Designing a minibinder against a GntR-type helix-turn-helix protein

The starting design is a 72-residue minibinder that rests its first two helices against an HTH gntR-type domain-containing protein from Sporosarcina. All structures and outcomes here come from computation, not from experiment.

Target sequence: MFIEIDMDSEVPIYIQLMNGLIEAIANGTLQTGNTLPSVRALASDLGINMHTVNKTYRELEKKGLVQIIPKSGTIVQQRTVDEAKLQQFTHLIRPMMAELLANGLTEEQVHQLSSDIMISIKEGDQ

Starting binder: SEEEEAEEEYFFYLLDKANEEGMLSEELKQELWKIVEENGPKAASAEIDEDGNFIVRYDDDEEEVVVVVAAQ

Along binder helix 1, E5, E9 and D16 form hydrogen bonds, while E7, E8 and E20 form salt bridges. Binder Y10, F12 and Y13 supply aromatic packing, and W33 and E37 of helix 2 lie against target M50. Each mutant carries substitutions in the binder and is compared with the parent sequence, the best design so far.

Does E9Y+K17M improve predicted binding? No, it is a large regression. In the parent, binder E9 hydrogen-bonds to target T74 and the V39 backbone, and binder K17 leans on target R58. The mutant has no reliable pose, perhaps because a bulky tyrosine cannot replace a carboxylate that caps the start of a target helix.

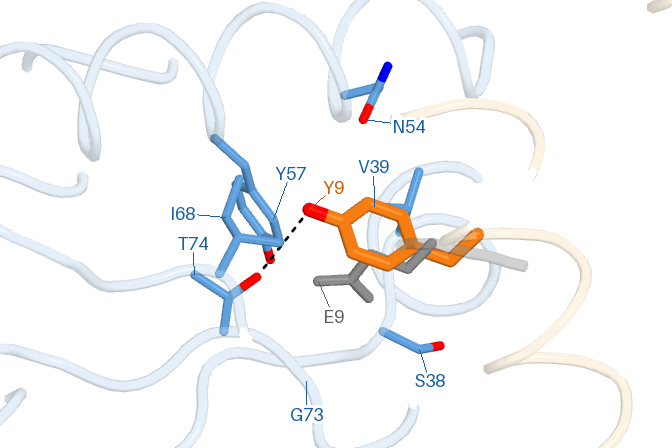
E9Y near target V39, Y57 and T74, with the old side chain gray, the new one orange and target residues blue. The close-ups each come from a single predicted structure, whose polar contacts are dashed; a bond that most other predictions lack is treated as absent in the text.

E5W+D16N and the parent sequence are predicted to bind about equally: true or false? False; the mutant fares far worse. Binder E5 and D16 originally hydrogen-bond to target S38 and N54, respectively. The mutant cannot be placed with confidence, and either the added bulk or the lost charges could be responsible.

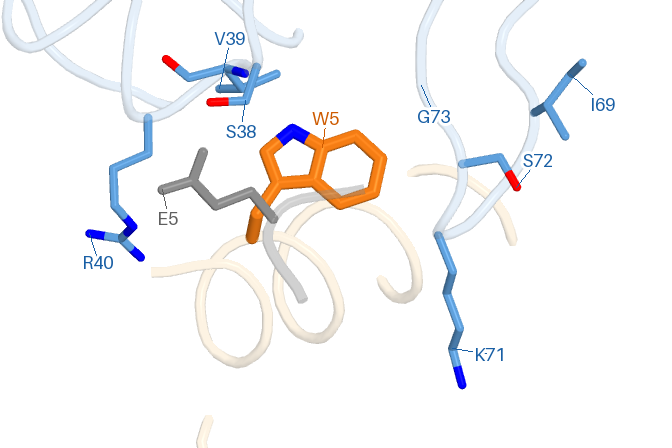
E5W near target S38, R40 and K71.

What happens to binding when the binder carries Y13R+E20H? It is predicted to deteriorate sharply. Binder Y13 had packed against target R58, E61 and I68, while binder E20 paired with target R58 and K62. No dependable pose remains, plausibly because adding a positive charge and removing a negative one both clash with these basic neighbors.

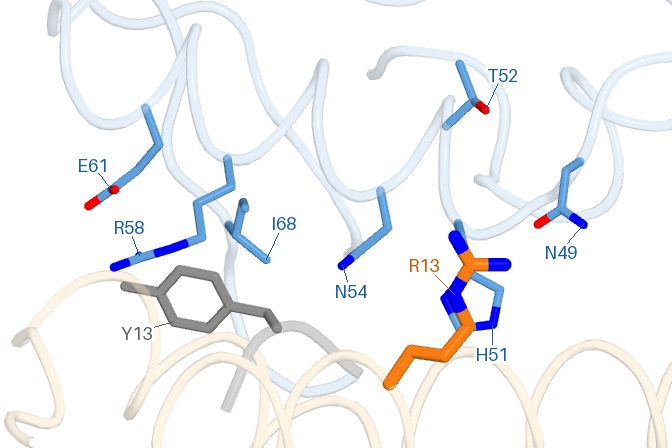
Y13R overlaid on the parent's pose, with target R58, E61 and I68.

Is E20R+W33A an improvement in computed binding? No, it is a severe setback. Arginine reverses the binder charge facing target R58 and K62, and alanine removes the ring covering target M50, H51 and N54. Repulsion, lost packing or both may explain why no convincing complex emerges.

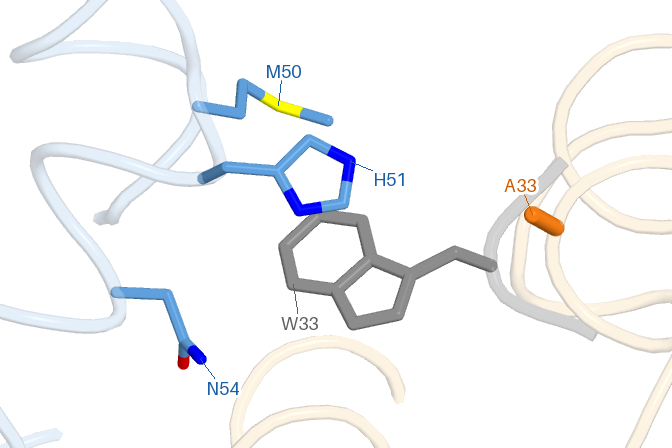
W33A overlaid on the parent's pose, with target M50, H51 and N54.

Is it true that E8H+E20I roughly matches the parent in predicted binding? No, it falls far below. Binder E8 formed a salt bridge with target R40, as binder E20 did with target R58 and K62. Neither replacement is negatively charged, a likely reason the mutant's placement becomes uncertain.

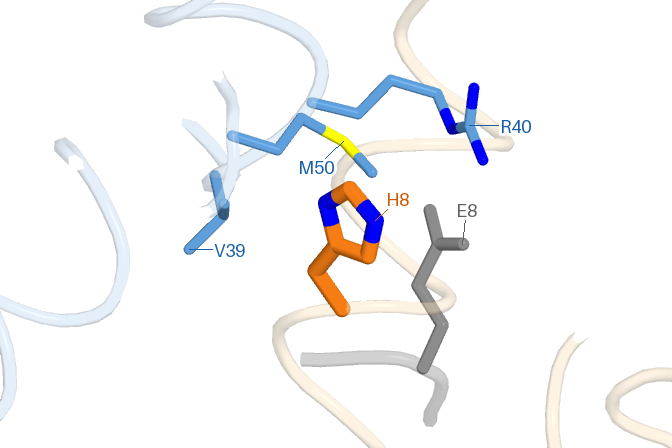
E8H overlaid on the parent's pose, with target V39, R40 and M50.

How does binding respond to F12S+W33Q? It is expected to weaken greatly. Binder F12 and W33 meet target M50 from different helices, giving the methionine an aromatic surround. Smaller polar side chains probably dismantle that hydrophobic patch, and no trustworthy pose is found.

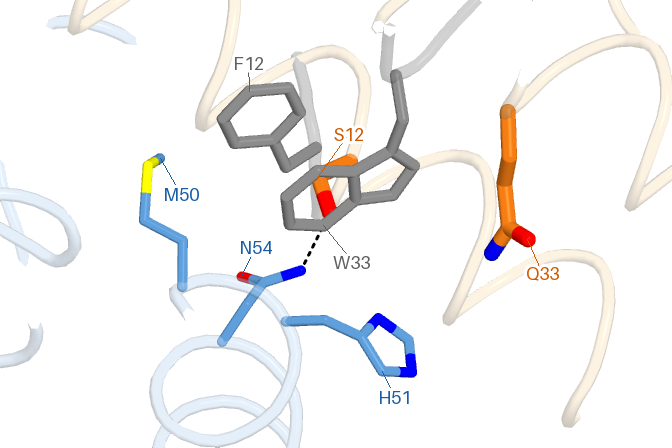
F12S+W33Q near target M50, H51 and N54.

Does Y10V+Q30L improve modelled binding? No, it does much worse. Binder Y10 lay against target I68 and P70, whereas binder Q30, in helix 2, only grazed target H51. Losing the ring seems the likelier cause, but the mutant has no settled pose and the substitutions are not tested separately.

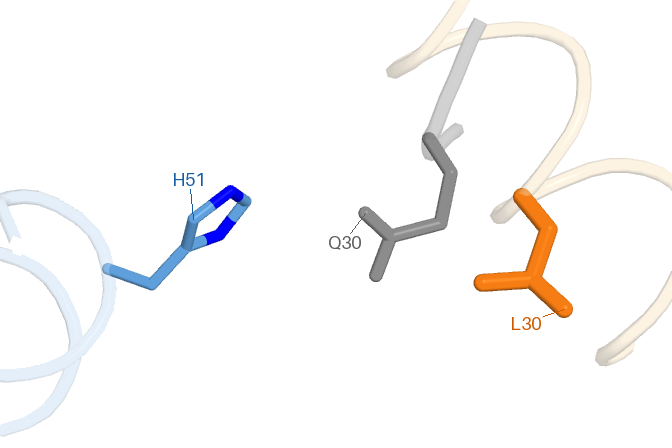
Q30L overlaid on the parent's pose, with target H51.

E3K+E7P leaves predicted binding about level: true or false? False; it drops steeply. Binder E7 formed a salt bridge with target K71, which binder E3 just brushed. Proline may distort helix 1 and the new lysine may repel target K71, though the complex is too uncertain to show either.

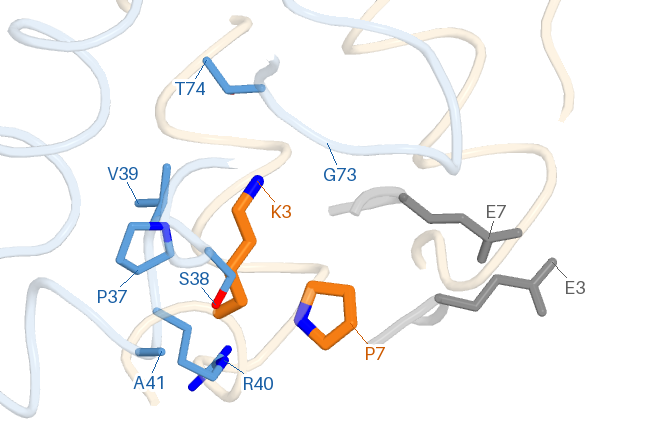
E3K+E7P overlaid on the parent's pose, with target S38, R40 and T74.

What happens to binding with E3I+E7I instead? It is predicted to deteriorate greatly. Hydrophobic side chains replace the glutamates beside target K71, and again no reliable pose results. With no proline involved, this suggests that the start of helix 1 prefers polar residues.

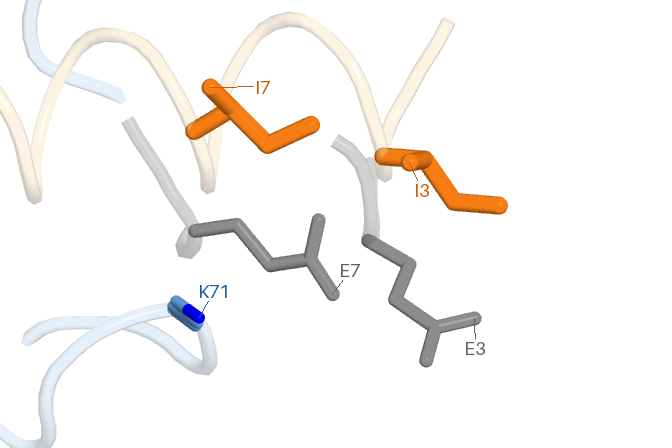
E3I+E7I near target K71.

Does E9D+E20D represent an improvement in predicted binding? Yes, a large one, and this mutant becomes the parent sequence. Both substitutions keep the charge while shortening the side chain by a methylene. Binder D9 retains the hydrogen bond to the target V39 backbone and nestles against target S38 and V39, giving up target T74 and Y57. Binder D20 still pairs with target R58 but no longer with K62.

These contacts alone do not explain the gain. Shorter, less flexible acids may seat the helix better, though neither substitution can be credited alone. In this new parent, binder W33 also hydrogen-bonds to target H51, and the binder E37 backbone to target R40.

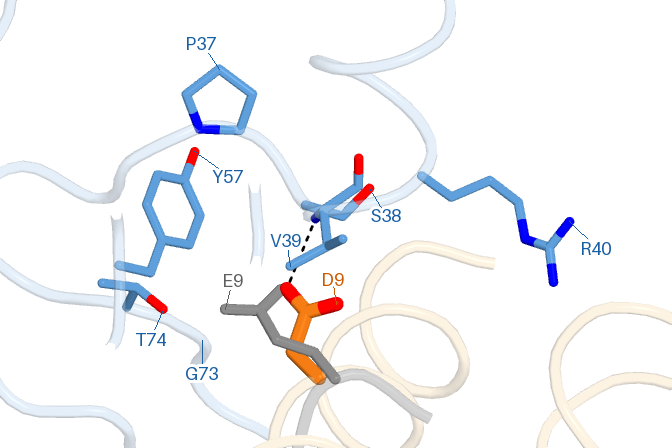
E9D near target S38, V39, Y57 and T74.

Is it true that D9Y+K17D and the new parent have similar predicted affinity? No, the mutant's is far lower. Tyrosine removes the acid that bonded to the target V39 backbone, while binder K17 had only skimmed target R58. As with E9Y+K17M, no credible pose survives, which points toward a poor fit for tyrosine at position 9.

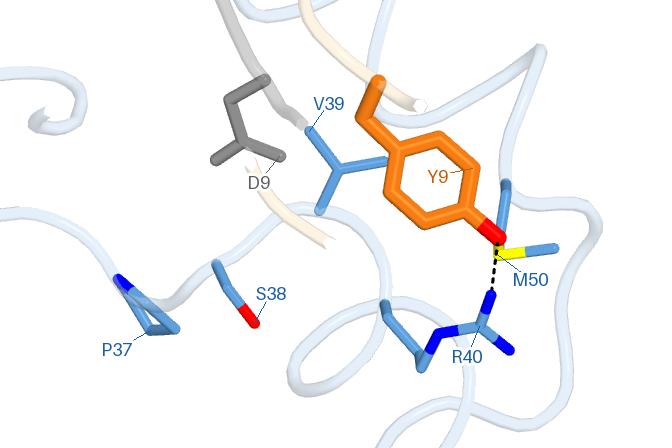
D9Y near target S38, V39 and R40.

What does E5D+K17R do to binding? It is predicted to stay about level, so the parent is kept. Binder D5 still touches target S38 but lacks glutamate's hydrogen bond, and binder R17, like the lysine, scarcely reaches target R58. That hydrogen bond appears dispensable, unless the two substitutions offset each other.

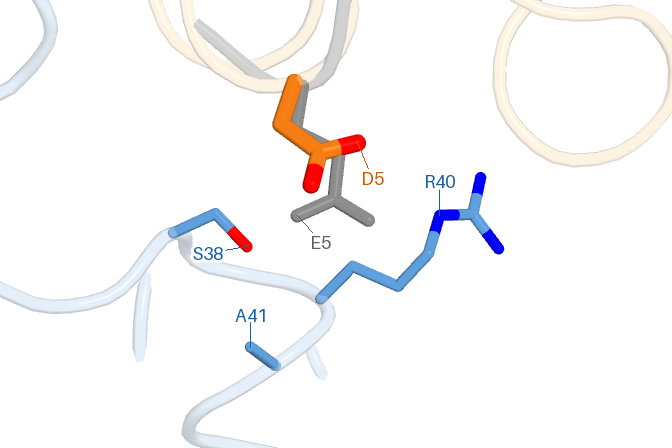
E5D near target S38, R40 and A41.

Does A6H+W33N improve computed binding? No, it is a regression. In helix 1, binder H6 keeps alanine's contacts with target K71 and S72 and adds S38 and G73, while binder F12 gains target N54. However, binder N33 makes no lasting contact, and the binder E37 backbone loses its bond to target R40. The new packing apparently cannot make up for the missing tryptophan.

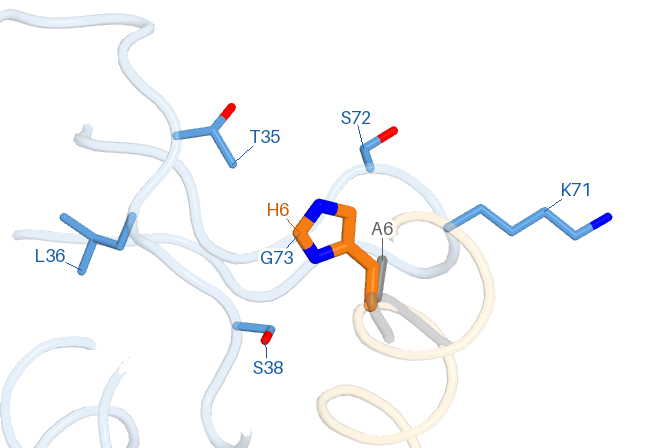
A6H near target S38, K71, S72 and G73.

D16S+W33L is expected to bind about as well as the parent: true or false? False; it does far worse. Binder S16 touches target R58 in place of aspartate's hydrogen bond to target N54. Binder L33 holds none of tryptophan's contacts, and binder E37 lets go of target R40 and M50. Hydrophobicity alone seems insufficient at position 33, although D16S may share the blame.

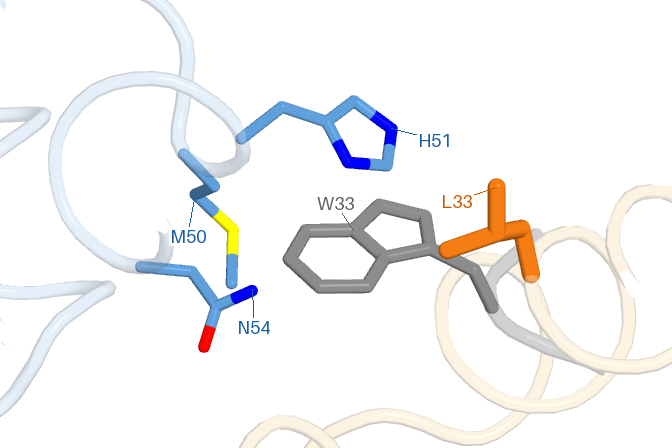
W33L near target M50, H51 and N54.

What happens to binding when the binder carries Y13V+E37W? It is predicted to deteriorate. Binder V13 still meets target R58 and I68 but misses E61, and binder W37 lies on target N49 instead of engaging R40 and M50. Target R58 switches its salt bridge from binder D20 to D16, and target R40 bonds to the binder V36 backbone. The rearranged interface presumably fits less well.

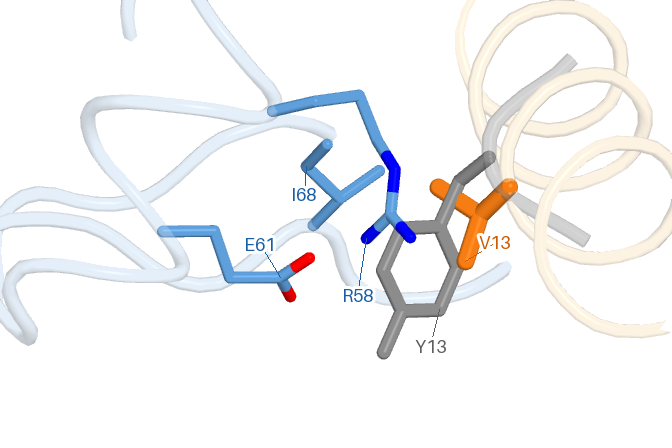
Y13V near target R58, E61 and I68.

Is E7Q+I48M an improvement in predicted binding? Yes, and it becomes the parent sequence. Binder E7 had come to rest against target K71 without its original salt bridge, whereas Q7 hydrogen-bonds to that residue's backbone. The binder V36 backbone also gains a bond to target R40. Glutamine's amide, which can donate as well as accept hydrogen bonds, may explain the gain. Binder position 48, in a strand, has no steady target contact before or after, but an indirect effect remains possible.

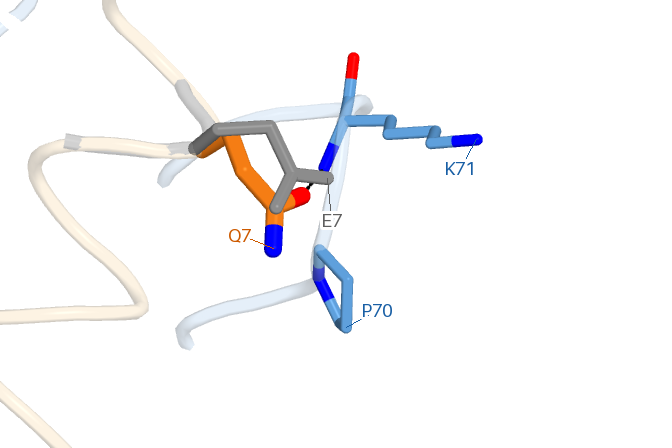
E7Q near target P70 and K71.

The best design overall carries E7Q+E9D+E20D+I48M and is predicted to bind far better than the starting design, with a confidently modelled interface.

Final binder: SEEEEAQEDYFFYLLDKANDEGMLSEELKQELWKIVEENGPKAASAEMDEDGNFIVRYDDDEEEVVVVVAAQ

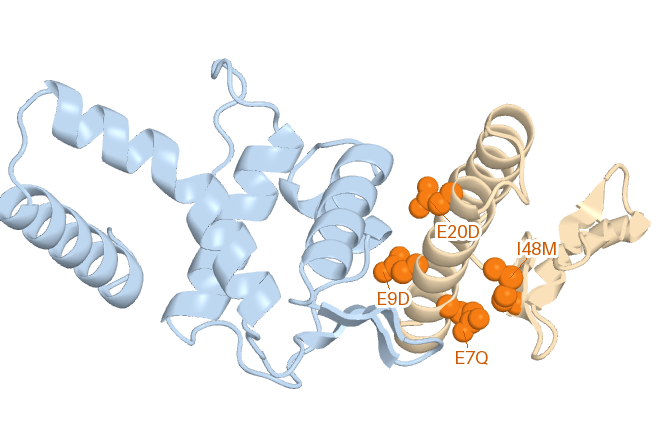
The final complex, with the target pale blue, the binder pale orange and the side chains of E7Q+E9D+E20D+I48M as orange spheres.

Against this target, the predictions favor an acidic helix backed by aromatic packing. Aspartates at binder positions 9 and 20, taken together, suit the target V39 backbone and R58, and binder Q7, introduced alongside M48, suits the target K71 backbone. Binder E8 and D16 supply polar partners for target R40 and N54. Large rings appear to carry the rest: binder Y10 and Y13 around target I68, and binder F12 and W33 around target M50. Binder positions 5 and 17 tolerate a joint swap that preserves their charges.

The predictions disfavor tyrosine at position 9, loss of the acid at 20, proline or isoleucine at 7, and replacement of the interface aromatics, most consistently W33. Because the substitutions all come in pairs, each of these single-position preferences remains an inference.